The binder covered a largely helical surface of a DUF768 domain-containing protein from Bradyrhizobium, where aromatic and aliphatic side chains lay among glutamines. The binder, a 76-residue miniprotein, met this surface with its first and third helices.

Target sequence: MKLASDWERGLVIQFATWFIKQHDLKLEDQSTPALAAEFAAEMCEQVDCAINVEAPSREEVERWVREEISDLQMEEWDQLGRPL

Starting binder: SSIREKIEMALEFSRNQAAALPPGMSPETRRIVEESIDEIQRRLDAGLRRPDLFSEEAVAEALRDIASTQRAIEND

The predicted pose of the binder on its target:
């Protein structure tokens, strides 16, 4: 996990961000981090299983997703005009 | 998520990668990276046309190839 964490964290954030945008979830909603993290964790487990890599723990995935959401709230979502 | 949805996510990730290529890449690295992106997108596009022929493993391999391409970009 720690040895491959840079690309795993990037993948987690891509899945979580995709989920948030696809379902039009609001960053300020209390349910958003847990829902996005659950999706990202399930996706990473599937990807890592298919290539025989240990997936990050669900706790670590949720931590990464919550950190990303906090960062994005500070940057103001409605100023992001670029595709993700 | 259905296999189709996973293919669409991978395509979106690959398109974002292609749109964010650094302007200062060496010409040789740019060519290699663009060829990799094209191959990944062709594979994923074929999967959209025939999801019954595209497995969970094929999605994982495409995502791994996107990550490997990103490392090549960053190592330039």
């Amino acid at each position: 996990m720690k040895l491959a964490s840079d690309w795993e964290r990037g993948l987690v954030i891509q899945f979580a961000t995709w989920f948030i945008k696809q379902h039009d979830l609001k960053l300020e909603d209390q349910s958003t981090p847990a829902l996005a993290a659950e999706f990202a964790a399930e996706m990473c487990e599937q990807v890592d299983c298919a290539i025989n890599v240990e997936a990050p723990s669900r706790e670590e995935v949720e931590r990464w997703v919550r950190e990303e959401i906090s960062d994005l709230q500070m940057e103001e979502w409605d100023q992001l005009g670029r595709p993700l | 998520s259905s296999i189709r949805e996973k293919i669409e996510m991978a395509l979106e990730f690959s398109r974002n990668q292609a749109a964010a290529l650094p302007p200062g890449m060496s010409p040789e690295t740019r060519r290699i990276v663009e060829e990799s992106i094209d191959e990944i997108q062709r594979r994923l596009d074929a999967g959209l046309r025939r999801p019954d022929l595209f497995s969970e493993e094929a999605v994982a391999e495409a995502l791994r190839d996107i990550a490997s391409t990103q490392r090549a970009i960053e190592n330039d």

All structures and outcomes here came from computational prediction, and none was checked by experiment. Each variant carried substitutions in the binder and was compared with the incumbent, the best design up to that point.

## Variant 1: L63F

L63, in helix 3, only grazed target L11, F15 and V47. With phenylalanine there, predicted binding was essentially unchanged, and the starting design stayed. The ring settled against target F15 and V47, but the binder moved, gaining some contacts and losing others, which may have cancelled out.

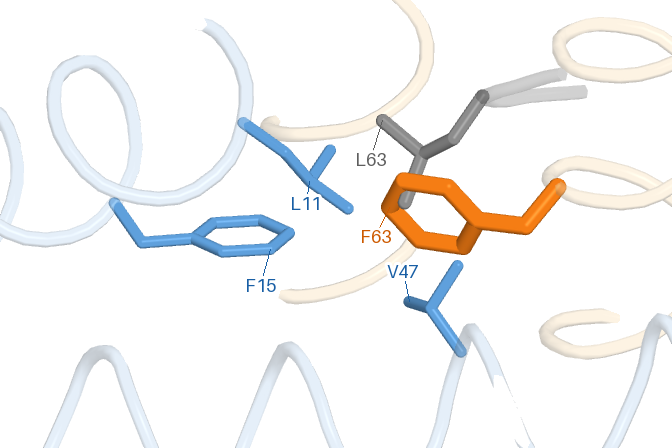
L63F beside target L11, F15 and V47, with the old side chain gray, the new one orange and target residues blue. Here and below, any dashes link polar atoms that lie close in one sampled model; the text counts only contacts that most of the models share.

## Variant 2: L63F and T69I

L63F returned alongside T69I, at a helix 3 position with no consistent target contact. Predicted binding became much stronger, and this variant became the incumbent. The binder repositioned, bringing F63 against target Q46 and V47, A67 against I51, and Q70 and E74 against W7. Only T69I separated this from variant 1, yet I69 made no lasting contact either, so it probably acted indirectly, perhaps through helix packing.

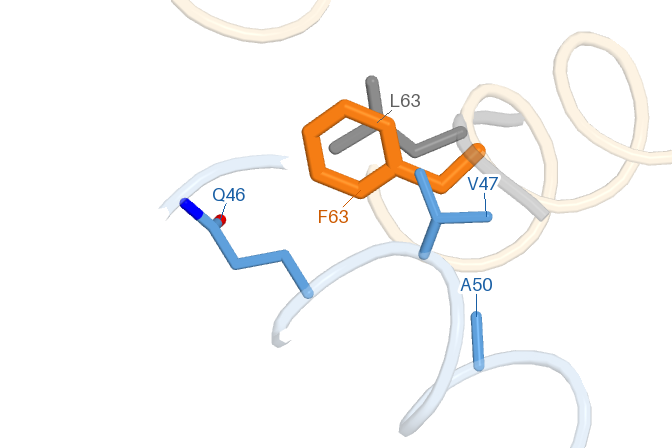
L63F near target Q46, V47 and A50, with the old binder overlaid on the new pose.

## Variant 3: M9Q and Q70E

M9, in helix 1, lay against target W18, F39 and M43, while Q70, in helix 3, met W7 and L11. The pair made predicted binding far weaker and was dropped. No reliable complex emerged. Either an amide in a hydrophobic patch or a charge beside nonpolar residues could have been responsible.

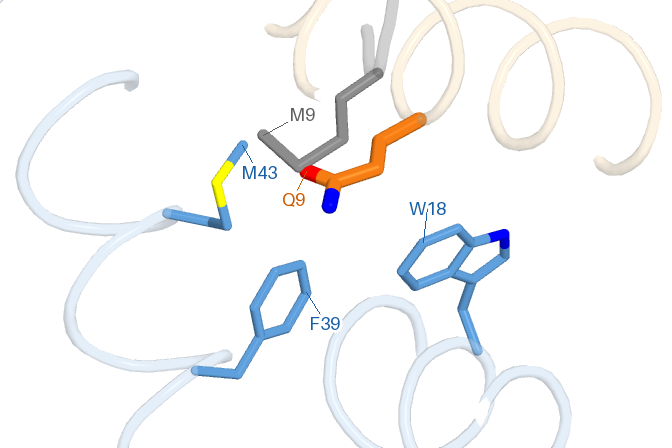
M9Q with target W18, F39 and M43.

## Variant 4: F63Q and E74D

F63 rested on target Q46 and V47, and E74, late in helix 3, on W7. Predicted binding weakened sharply, so neither substitution was kept. The binder could not be placed with confidence, possibly for want of the ring or of glutamate's reach.

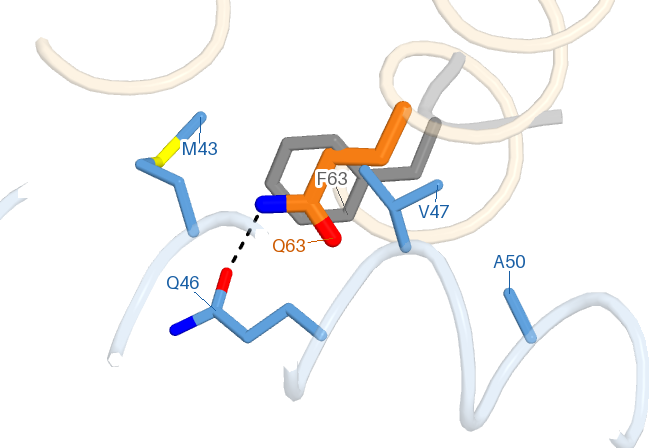
F63Q with target M43, Q46, V47 and A50.

## Variant 5: A60L and A67L

In helix 3, A60 brushed target A50 and A67 sat against I51. Two leucines gave much weaker predicted binding, and the incumbent stood. The docking became uncertain, suggesting that at least one site lacked room.

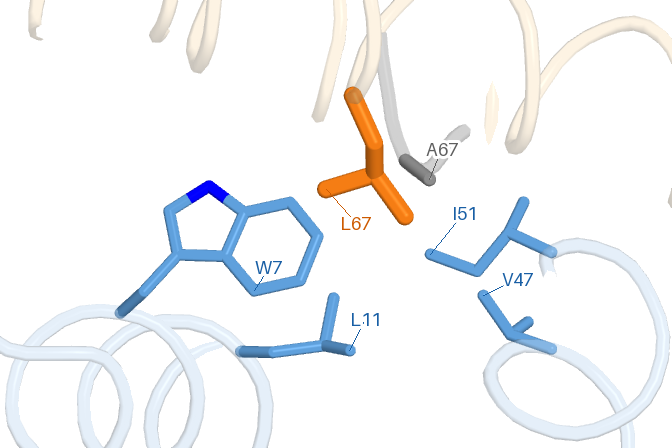
A67L with target W7, L11, V47 and I51.

## Variant 6: F13Q

F13, in helix 1, nestled against target Q14, F15 and W18. Glutamine was rejected, with far weaker predicted binding. No dependable pose remained; a polar amide probably suited this aromatic patch poorly.

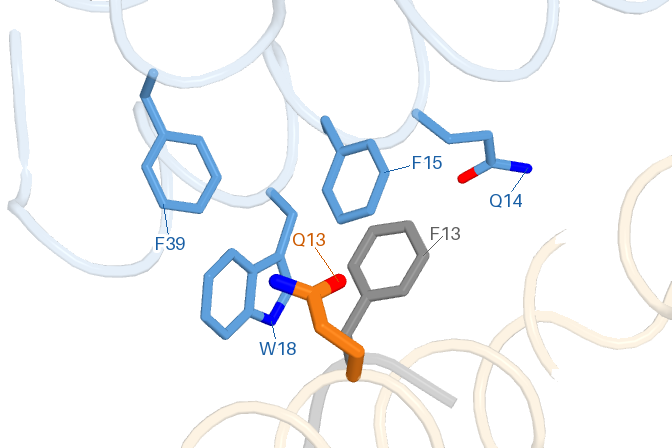
F13Q overlaid on the earlier pose, with target Q14, F15, W18 and F39.

## Variant 7: M25A and S36R

Neither M25, in a loop, nor S36, in helix 2, touched the target consistently. Predicted binding was stronger, and the pair joined the incumbent. The new residues also stayed clear of the interface, so contacts did not explain the gain, and neither could be credited alone.

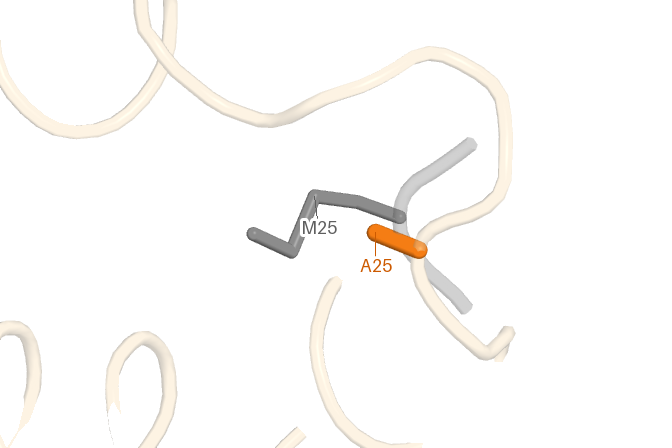
M25A, with no target residue near enough to draw.

## Variant 8: F13D

F13 now contacted target L11 as well as Q14, F15 and W18. Aspartate left predicted binding much weaker and was discarded. The complex was no longer reliably modelled, plausibly because burying a carboxylate among nonpolar groups is costly.

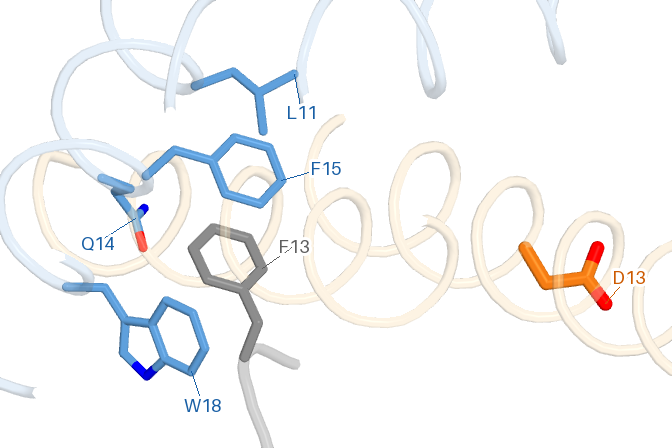
F13D overlaid on the earlier pose, with target L11, Q14, F15 and W18.

## Variant 9: I66F

I66, in helix 3, lightly touched target L11, F15 and V47. Far weaker predicted binding followed, and isoleucine stayed. The binder had no well-defined placement, perhaps because the rigid ring overfilled the space.

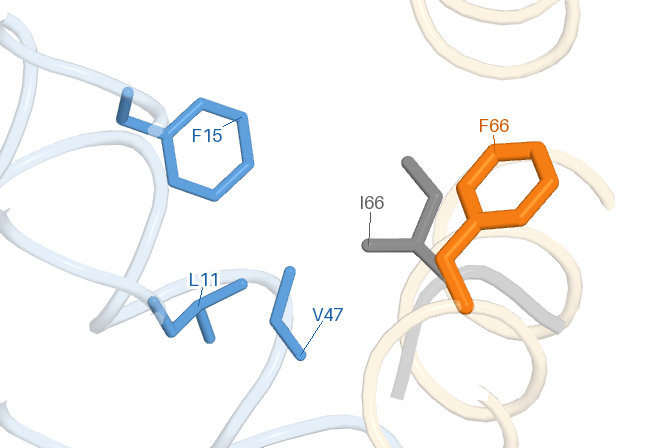
I66F overlaid on the earlier pose, with target L11, F15 and V47.

## Variant 10: K6S and E12Y

In helix 1, K6 skimmed target Q46 and E12 leaned on W18. Predicted binding was much weaker, and both were retained in their old form. Y12 lay against target W18 and Q22 and hydrogen-bonded to Q22, while S6 made no regular contact. The added bond evidently did not compensate, though the contacts left the cause unclear.

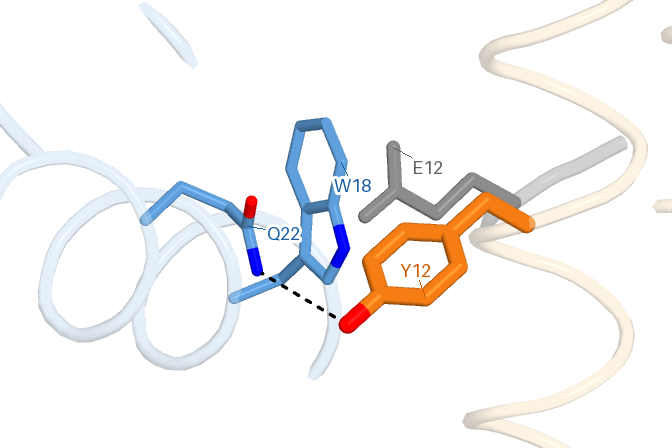
E12Y with target W18 and Q22.

## Variant 11: Q70V and E74L

Q70 covered target W7 and L11, and E74 also met W7. The substitutions were set aside after predicted binding weakened greatly. No credible pose was found, suggesting that extra hydrophobicity could not replace the shape or polarity of the originals.

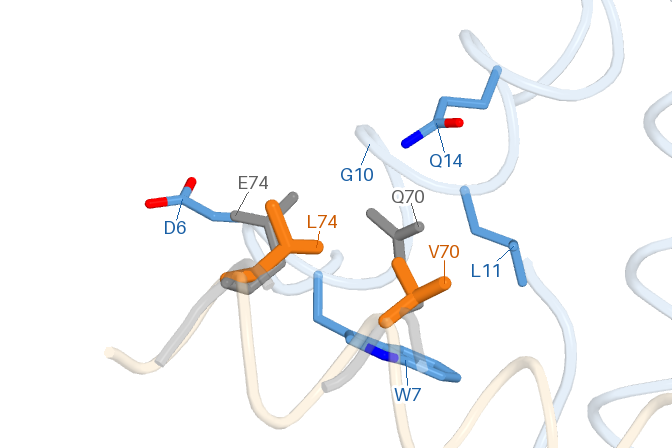
Q70V and E74L overlaid on the earlier pose, with target D6, W7, G10, L11 and Q14.

## Variant 12: M9V

M9 reached target W18, F39 and M43. Valine made predicted binding far weaker, so methionine remained. V9 met target F15 and W18 but no longer F39 or M43, and binder R71 lost target W7. Methionine's length probably mattered for spanning this patch.

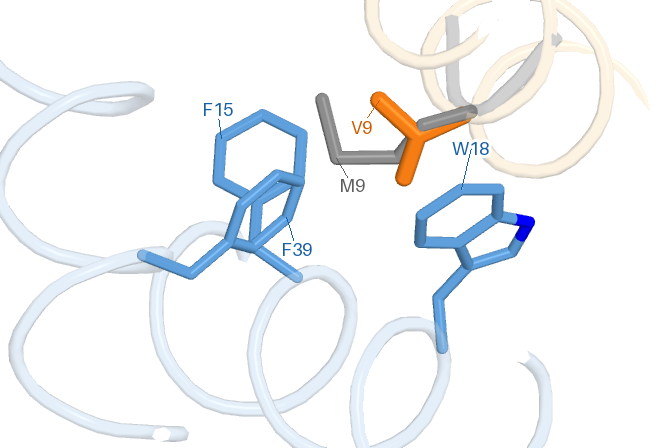
M9V near target F15, W18 and F39, with the old binder overlaid on the new pose.

## Variant 13: F63L

F63 lay across target M43, Q46 and V47. Restoring leucine gave much weaker predicted binding, and the incumbent held. L63 touched the same residues, but the binder moved: among other changes, F13 and N16 left target W18, and Q70 left L11. Given variant 1, the ring's value seemed to depend on its background, possibly on I69.

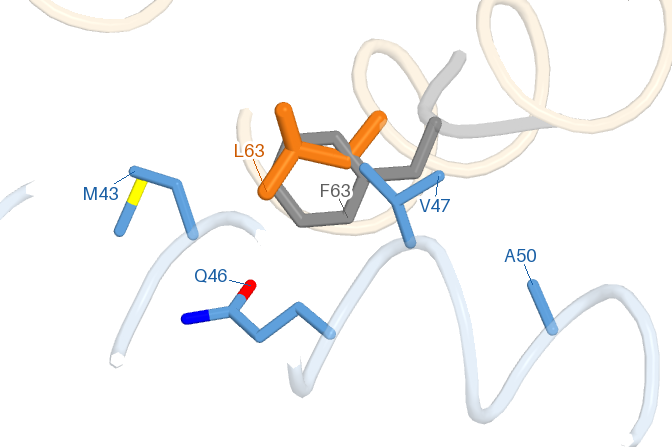
F63L with target M43, Q46, V47 and A50.

## Variant 14: F13V and Q70L

F13 contacted target L11, Q14, F15 and W18, and Q70 contacted W7 and L11. Predicted binding came out far weaker, and neither change survived. The pose was unresolved. Valine may have been too small, or leucine a poor replacement for the amide.

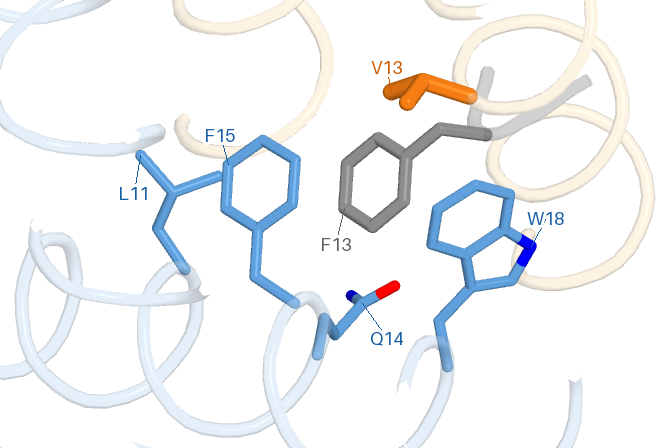
F13V overlaid on the earlier pose, with target L11, Q14, F15 and W18.

## Variant 15: E12D and Q17M

In helix 1, E12 rested against target W18, and Q17 just reached L11 and Q14. The incumbent stayed, as predicted binding was much weaker. No trustworthy complex formed. Aspartate's shorter reach and lower helix propensity might have contributed, as might the lost amide.

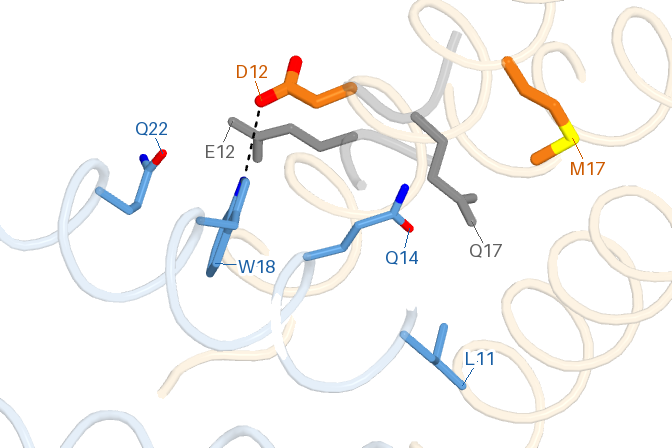
E12D and Q17M with target L11, Q14, W18 and Q22.

## Variant 16: F13I

Here only F13 changed, at its site against target L11, Q14, F15 and W18. Isoleucine made predicted binding stronger and was carried forward. I13 kept all but L11. Binder M9 gained target F15, E12 hydrogen-bonded to W18 and Q17 settled against Q14, although N16 lost W18. A compact but still substantial hydrophobe may have let its neighbours sit closer.

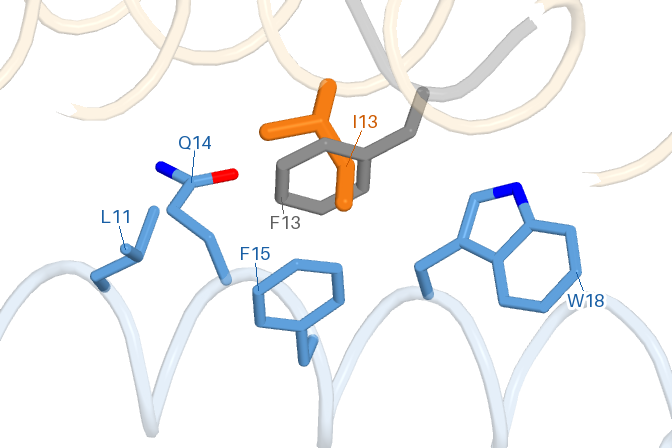
F13I with target L11, Q14, F15 and W18.

## Variant 17: Q70R and R71V

In helix 3, Q70 met target W7, G10 and L11, and R71 met W7. Predicted binding turned far weaker, and the pair was rejected. R70 touched target A4 and W7 and formed salt bridges with E8 and D48, while V71 met I51. The binder shifted, however, breaking the hydrogen bonds from K6 to target Q46 and E12 to target W18, losses that may have outweighed the gains.

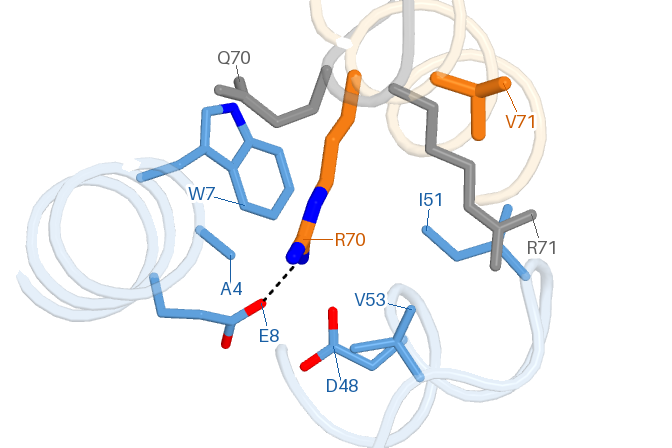
Q70R and R71V near target A4, W7, E8, D48, I51 and V53, with the old binder overlaid on the new pose.

## The resulting design

Variant 16 was the best overall, carrying F13I, M25A, S36R, L63F and T69I. Its interface was confidently modelled, and predicted binding was far stronger than at the start.

Final binder: SSIREKIEMALEISRNQAAALPPGASPETRRIVEERIDEIQRRLDAGLRRPDLFSEEAVAEAFRDIASIQRAIEND

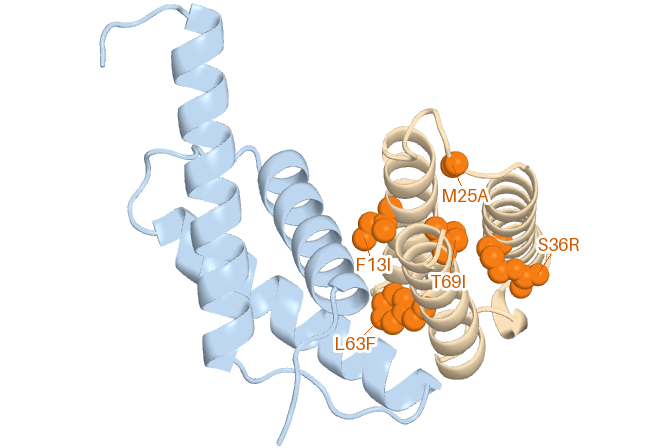
The final complex, with the target pale blue, the binder pale orange and side chains differing from the start as orange spheres.

## What the predictions favored

In helix 1, the predictions favored a long, flexible hydrophobe at position 9, spanning target F15, W18, F39 and M43, and isoleucine over phenylalanine at 13, against target Q14, F15 and W18. Around them, K6 hydrogen-bonded to target Q46 and E12 to target W18.

In helix 3, they favored phenylalanine at 63 over target M43, Q46 and V47, accompanied by I69 away from the interface, and isoleucine at 66 against target L11 and F15. R64 hydrogen-bonded to the backbone of target A50. The long polar Q70, R71 and E74 surrounded target W7, despite E74 lying near the like-charged target D6. Every replacement at 70, 71 or 74 gave weaker predicted binding, though always in a pair.

The choices to avoid were valine at 9, glutamine or aspartate at 13, a ring at 66, and leucines at 60 and 67 together. New hydrogen bonds or salt bridges did not help in variants that gave up existing contacts.